# Side-chain replacements in a nanobody against a cupin 2 barrel domain protein

The target, a cupin 2 barrel domain protein from Betaproteobacteria: MNSFKSVGFGIARSSLILAVSMFSTVSFAQVTAPGFVSKPMQVSPITGVEDKEAAFINVSMEPGASSPRHTHPGDCYGAVLEGTVELFVEGKESKRFDAGQAWHNPRGPVHYFKNVGNTPARLVNTLIVDKGKPRTVVEK

The starting nanobody (VHH): DVQLVESGGGLVQPGGSLRLSCAASESILSILSVAWYRQGPGEQRELVAVIFRDDDISYADSVKGRFTISRDNAKNMVYLLMSNLRPEDTAVYYCNRDIDGPWGQGTQVTVSS

Here is the predicted structure of the unmutated complex.
Amino acid sequence: MNSFKSVGFGIARSSLILAVSMFSTVSFAQVTAPGFVSKPMQVSPITGVEDKEAAFINVSMEPGASSPRHTHPGDCYGAVLEGTVELFVEGKESKRFDAGQAWHNPRGPVHYFKNVGNTPARLVNTLIVDKGKPRTVVEK
Amino acid sequence: DVQLVESGGGLVQPGGSLRLSCAASESILSILSVAWYRQGPGEQRELVAVIFRDDDISYADSVKGRFTISRDNAKNMVYLLMSNLRPEDTAVYYCNRDIDGPWGQGTQVTVSS
């Protein structure tokens, strides 16, 4: 029983919950994305454009959920299907979008979405991005 | 097309340690950020740890202080050192540069007494 007593048995429990669960409201949203689900529905080549691809992404967000902060290696065109989201782009004022409204994010700036409504939100994002690179990269 | 392949999972006792590896098929210069995710039985995939290009690191609160992510650019590897493992850490672990996948096979970690 190597280091049986050092298995941290008694201590591990103290880290449990005590501090973390009570204060989860502060840190958790920046690394995990609870209530945020992103599903690529279609990834296709673009006729006549060899170095890019198009990806159609469905997103669902529970009330109050945020996406991770992220970038794309190209452009994003999106629209709200249901609910209301707020788009945060570094260096710009945030903007709210209701169902039927759309946005464009060019390559480069770090951005994220938040569901600012009281009901689930649904979005579609179309990415026009460099082939062979990750399409949605987590950023600080 | 860069592929990331997970390995190093296995069966381990509570309190034990395990190091997961994420091998890249191409030069790490094309990697912007690499993250570890896990998916337990019947659960959604959750982000566990991320290492950014500048070596800054972020962890999920559930693993902070127990897991360590690191990178070896010369070997095209990203690691997840898991210490003080608990049954709740049982999951398939994945590494990815992309929040949306595609996902590899992953590597199973089972923490059981």

The site centred on the target's C-terminal loop, Pro134 to Lys140, which all three CDRs touched. CDR3 also reached target Pro68 and the strand residues Ser38, Pro40 and Ile57, while the framework met target Phe28, Val31 and Val37. Numbering is sequential along each chain and follows no antibody scheme.

All structures and outcomes here are a structural model's predictions, plausible but untested by experiment. Each variant was built on and compared with the current lead, initially the starting nanobody.

## I99Y

Binder Ile99, in CDR3, lay against target Pro68, Thr136 and Val138 and shared a backbone hydrogen bond with Thr136. Predicted binding strength for I99Y seemed far lower than for the current lead. No reliable pose emerged, perhaps because the ring was too large for a spot where the backbones ran so close.

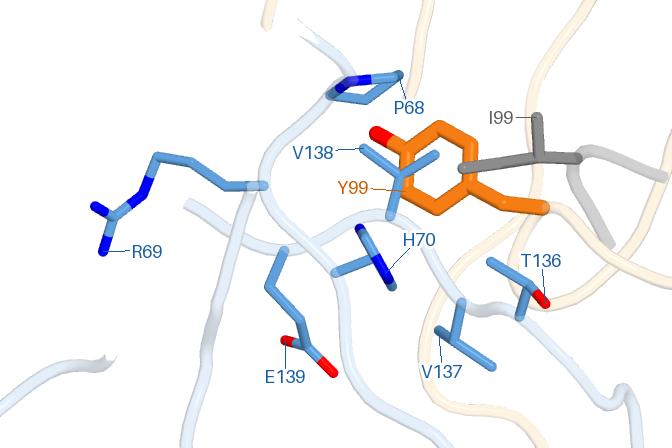
I99Y laid onto the earlier pose near target Pro68, Thr136 and Val138, with the old side chain gray, the new one orange and target residues blue. In every panel, a dashed line is a polar contact in that particular model; the text goes by what most predictions agree on, which may be fewer bonds.

## F52Y + D98W

Binder Phe52, in CDR2, covered target Val138, Glu139 and Lys140. Asp98, in CDR3, touched target Pro134 and Arg135 and hydrogen-bonded to the backbone of Arg135 and Thr136. Under F52Y + D98W, modelled affinity moved sharply downward, and the nanobody could not be placed with confidence. Losing the aspartate's hydrogen bonds was a plausible cause, though the tyrosine hydroxyl may also have interfered.

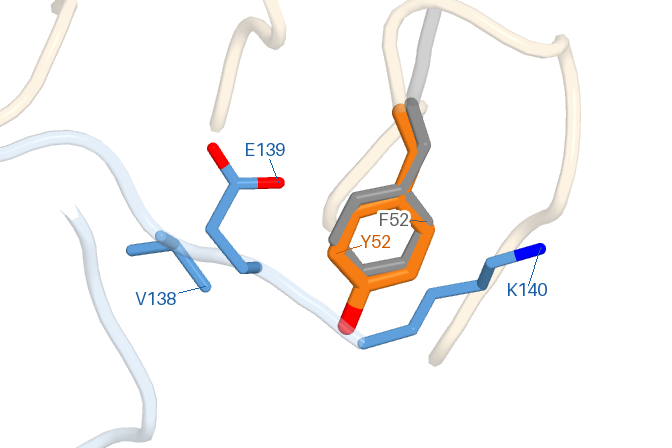
F52Y laid onto the earlier pose beside target Val138, Glu139 and Lys140.

## F52D

Here only binder Phe52 changed, giving up the ring that lay across target Val138 to Lys140. The computed binding outcome, against the current lead, was a large loss, with no dependable pose. Aspartate probably offered too little nonpolar surface and brought a negative charge close to target Glu139.

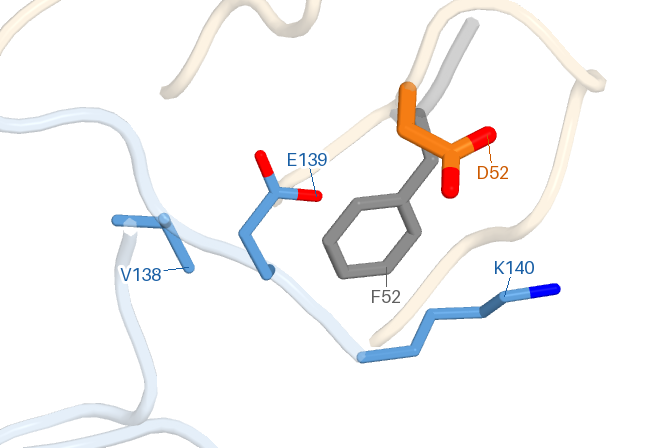
F52D superimposed on the earlier pose, with target Val138, Glu139 and Lys140.

## F52R + D98Y

Arginine replaced binder Phe52 over target Val138 to Lys140, and tyrosine replaced binder Asp98 alongside target Pro134 to Thr136. Expected binding seemed much weaker than for the current lead. The model found no convincing arrangement. Either the missing ring or the missing carboxylate could have been responsible.

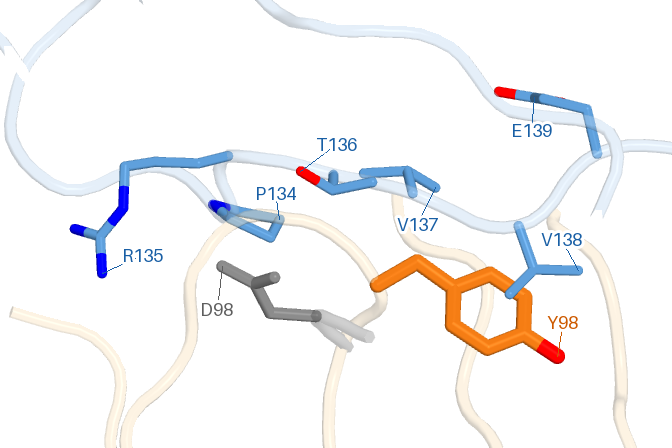
D98Y laid onto the earlier pose along target Pro134 to Glu139.

## I57T

Binder Ile57, in CDR2, had no consistent contact with the target. Under I57T, predicted affinity moved upward, and this variant became the current lead.

Thr57 had no regular partner either, but the pose shifted: binder Leu32 now reached target Pro134, binder Val50 met target Val138, and binder Ser58 met target Val31. The benefit was presumably indirect, perhaps through the way CDR2 settled.

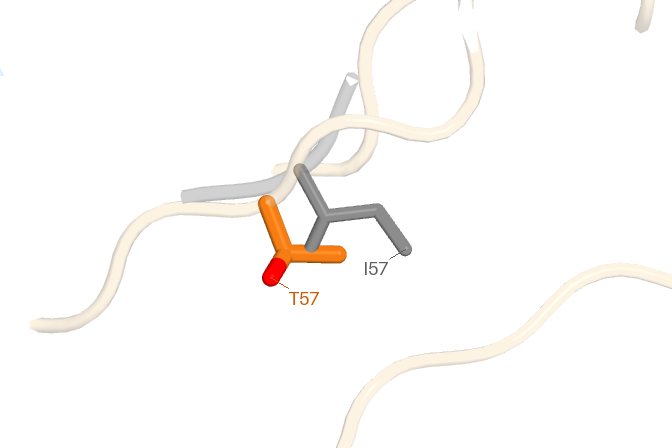
I57T, with no target residue near enough to be drawn.

## L32Y

Binder Leu32, in CDR1, rested on target Pro134 and Val137. Relative to the current lead, the modelled binding outcome for L32Y was a gain, and the replacement was carried forward with I57T.

Tyr32 kept the same partners in a shifted pose. Aromatic faces often sit well on proline rings, so a better fit to the same patch was a reasonable explanation.

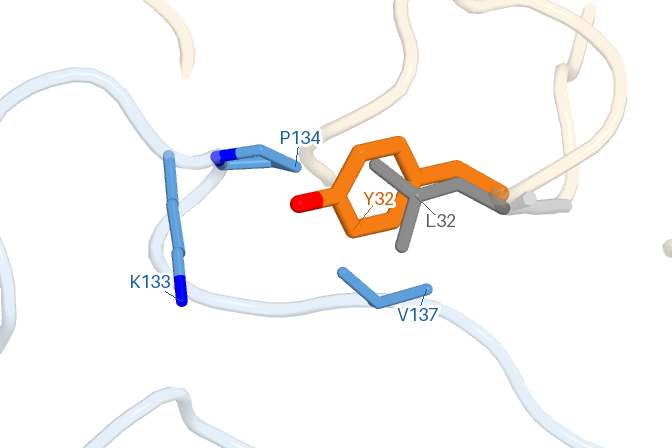
L32Y beside target Lys133, Pro134 and Val137.

## V50F + D100Y

In the current lead, Val50 of CDR2 touched target Val31, while Asp100 of CDR3 hydrogen-bonded to target Ser38 and Thr136 and lay against Pro40. Computed binding strength for V50F + D100Y seemed far lower than the lead's. No trustworthy pose remained. Both replacements added bulk, and one removed a carboxylate well suited to serine and threonine, so either could have done the damage.

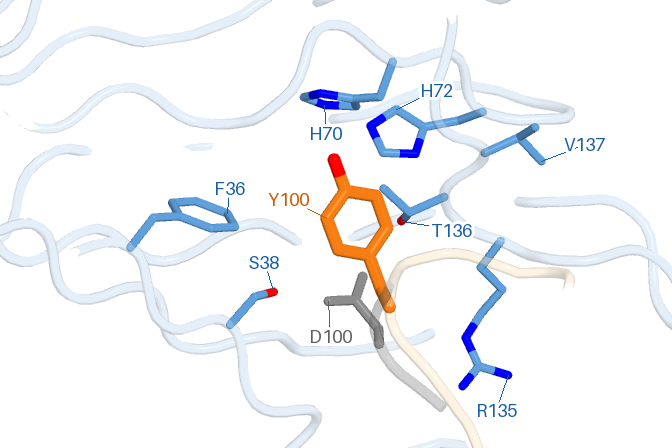
D100Y laid onto the earlier pose near target Ser38, His70, His72 and Thr136.

## Y32I + D100Y

This variant changed binder Tyr32, on target Pro134 and Val137, together with binder Asp100, by target Ser38, Pro40 and Thr136. Under the pair, predicted affinity fell steeply, and the placement was uncertain. D100Y was common to this variant and the previous one, which cast suspicion on it, but it was never tested alone.

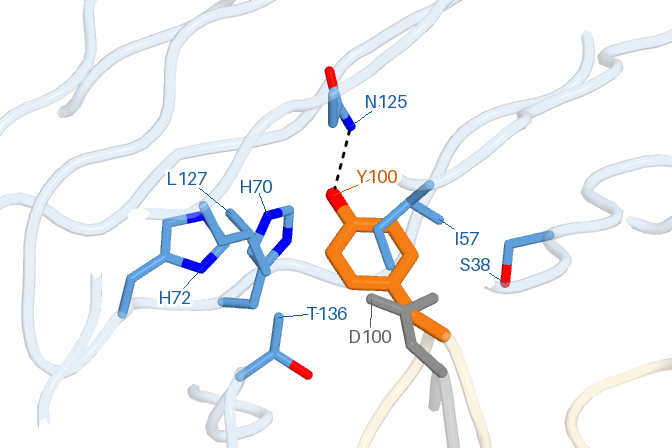
D100Y among target Ser38, Ile57, His70, His72 and Thr136.

## D56W

Binder Asp56, in CDR2, lay against target Lys140 and formed a salt bridge with it. The expected binding outcome for D56W, compared with the current lead, was a heavy loss.

Trp56 still touched the lysine but could not pair with its charge. The pose shifted, separating binder Tyr32 from target Pro134 and binder Ser58 from target Val31, and breaking a salt bridge between binder Arg53 and target Glu139. The aspartate probably helped hold the wider interface in register.

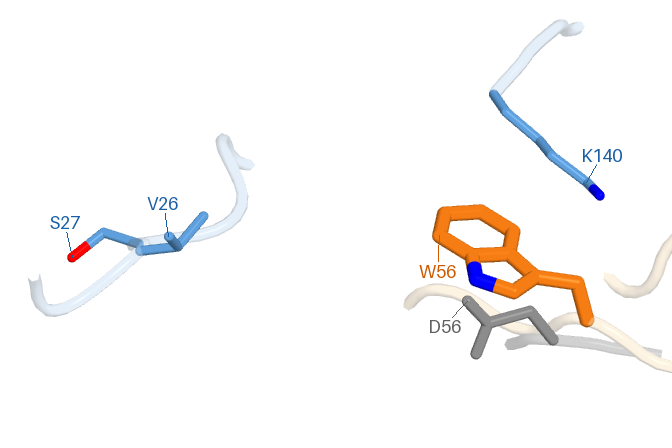
D56W with target Val26, Ser27 and Lys140.

## F52V

Binder Phe52, spanning target Val138 to Lys140, became a smaller residue that was still hydrophobic. Modelled binding for F52V seemed far weaker than for the current lead.

Val52 kept target Glu139 and Lys140 but no longer reached Val138. In the altered pose, binder Tyr32 left target Val137, and binder Gln44 and Arg45 took over from Leu47 and Val50 on target Val31. Arg45 also made a backbone hydrogen bond with target Ala33. Hydrophobicity apparently was not enough without the ring's reach.

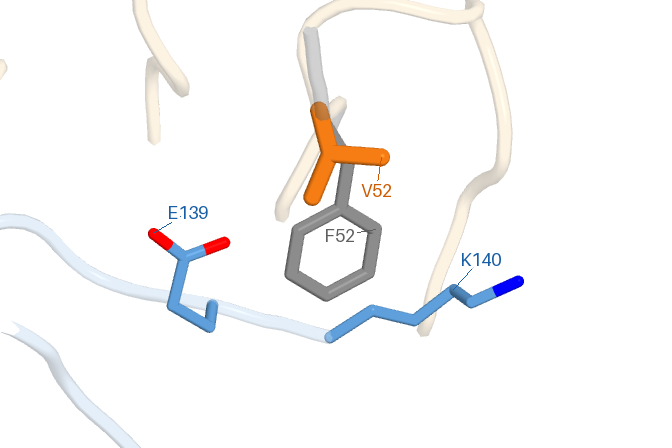
F52V near target Glu139 and Lys140, with the old binder laid onto the new pose.

## D54Y + D56A

Binder Asp54 and Asp56 both formed salt bridges with target Lys140. Under D54Y + D56A, computed affinity dropped sharply, and no pose was convincing. The likeliest reading was that neutral side chains left the lysine without its charge partners, though the two contributions could not be separated.

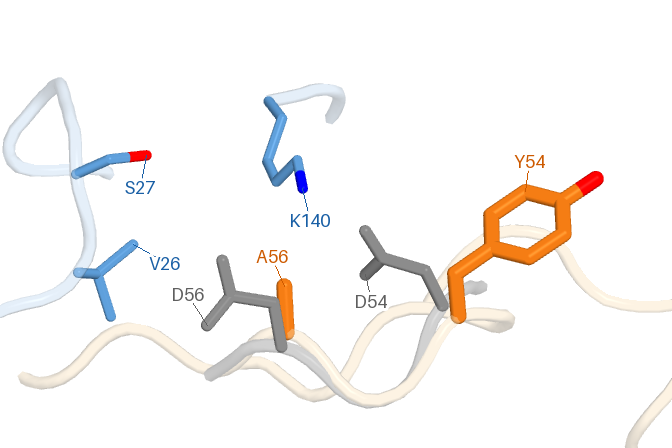
D54Y + D56A laid onto the earlier pose near target Val26, Ser27 and Lys140.

## T57K

Binder Thr57 had no lasting contact with the target. The predicted binding outcome for T57K was roughly a wash against the current lead, so threonine stayed. The pose shifted, but Lys57 found no steady partner either. This position seemed to accept polar side chains of quite different lengths.

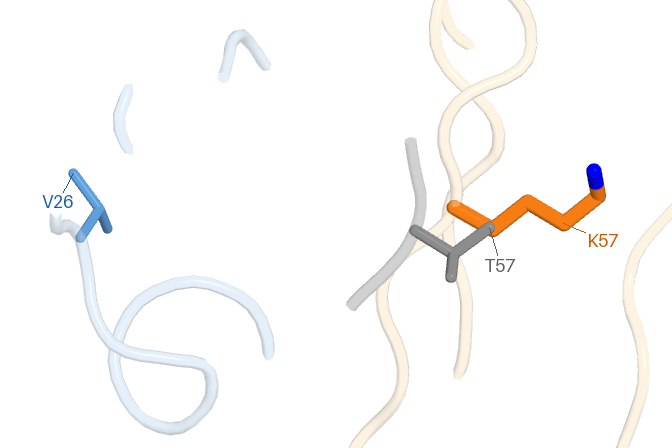
T57K with target Val26.

## V50R

Binder Val50 made a hydrophobic contact with target Val31. Expected binding strength for V50R seemed far below that of the current lead, and the complex had no well-defined pose. A long, charged side chain was probably hard to accommodate where the valines had met.

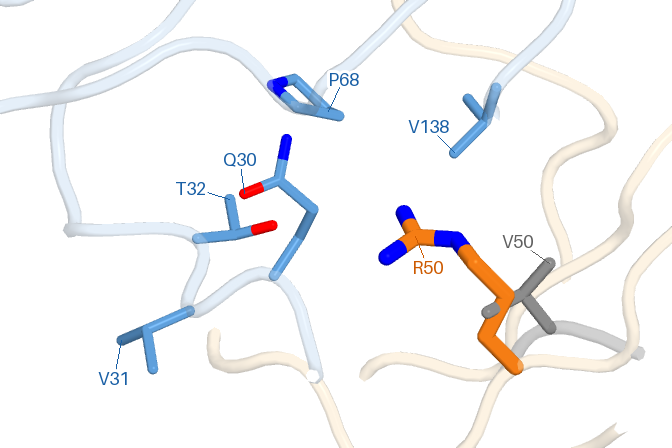
V50R among target Val31, Thr32, Pro68 and Val138.

## S58N + I99V

Binder Ser58, in CDR2, touched target Val31, and binder Ile99 lay against target Pro68, Thr136 and Val138. Under S58N + I99V, modelled affinity moved upward, and both replacements joined the current lead.

Asn58 stayed on target Val31. Val99 kept target Pro68 and Thr136, including the backbone hydrogen bond, but lost Val138, while binder Asp100 lost target Pro40. These contacts did not explain the improvement, and neither replacement could be credited alone.

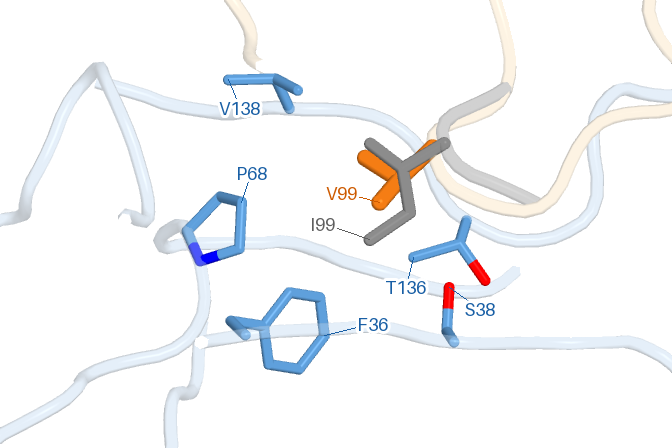
I99V near target Ser38, Pro68, Thr136 and Val138.

## Y32L + G101S

Binder Tyr32, on target Pro134 and Val137, returned to leucine, while Gly101 of CDR3, which only grazed target Arg135, became serine. Against the current lead, the computed binding outcome was a large loss, with no reliable placement. Leucine had supported a defined pose earlier, so the serine may have contributed by crowding or restricting CDR3.

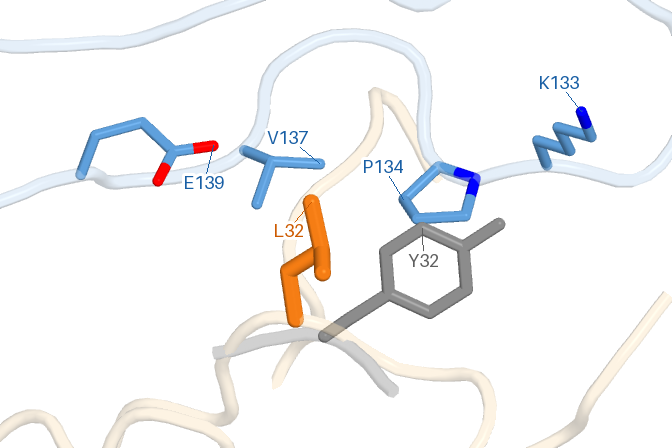
Y32L laid onto the earlier pose beside target Lys133, Pro134 and Val137.

## S33D

Binder Ser33, in CDR1, hydrogen-bonded to the backbone of target Val138. Predicted binding for S33D seemed much weaker than for the current lead. No credible pose was found. Aspartate cannot donate a hydrogen bond as serine can, and its charge may have been unwelcome near target Glu139.

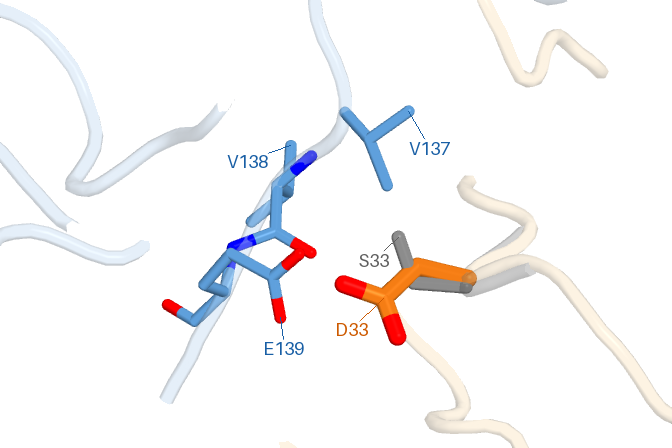
S33D superimposed on the earlier pose by target Val137, Val138 and Glu139.

## D54W

Binder Asp54, a salt-bridge partner of target Lys140, was replaced with binder Asp56 left intact. Under D54W, expected affinity moved far downward, and the model could not settle on a pose. The remaining aspartate apparently could not compensate, although the indole's bulk may have mattered as much as the lost charge.

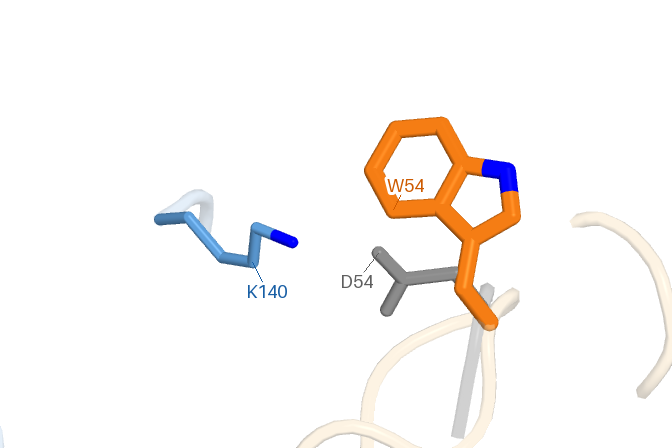
D54W laid onto the earlier pose beside target Lys140.

## Y59L

Binder Tyr59, in CDR2, made no persistent contact with the target. The modelled binding outcome for Y59L was about even with the current lead, which kept its tyrosine. Leu59 just brushed target Phe28, Ala29 and Val31, and binder Asp100 regained target Pro40. These contacts were presumably too marginal to matter.

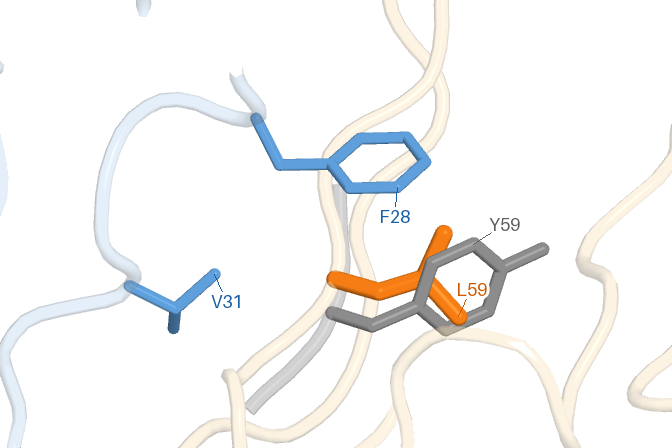
Y59L near target Phe28 and Val31.

## L32Y + I57T + S58N + I99V

The best design overall carried these replacements and was predicted to bind far better than the starting nanobody, with a confidently modelled interface.

Its sequence: DVQLVESGGGLVQPGGSLRLSCAASESILSIYSVAWYRQGPGEQRELVAVIFRDDDTNYADSVKGRFTISRDNAKNMVYLLMSNLRPEDTAVYYCNRDVDGPWGQGTQVTVSS

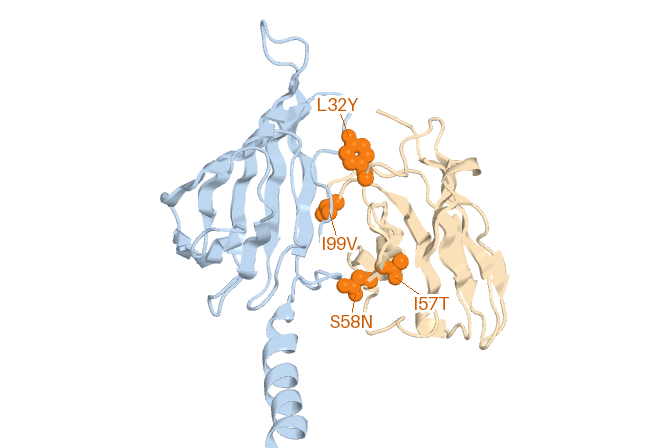
The whole final complex, with the target pale blue, the binder pale orange and the side chains of L32Y, I57T, S58N and I99V as orange spheres.

## What this target wants from a binder

The predictions favored a binder that followed the target's C-terminal loop with compact, hydrogen-bonding residues. Binder Ser33 engaged the backbone of target Val138, binder Asp98 that of target Arg135 and Thr136, and binder Asp100 linked target Thr136 to Ser38. The case for those aspartates rested on their contacts and on paired replacements only. Between them, binder position 99 suited a branched aliphatic residue, valine or isoleucine, against target Pro68.

Aromatic rings were favored at particular places on the binder: tyrosine at 32, over target Pro134 and Val137, and phenylalanine at 52, across target Val138 to Lys140. The target's charged end was best met by opposite charges, with binder Asp54 and Asp56 on target Lys140. Binder Arg53 paired with target Glu139 but was never varied. A small hydrophobic residue suited binder position 50, between target Val31 and Val138. Away from direct contact, binder position 57 did well with threonine or lysine, and 59 accepted tyrosine or leucine.

The predictions argued against trading the binder's interface aspartates for large aromatics, putting a ring at 99, shrinking Phe52, or introducing aspartate at 33 or arginine at 50.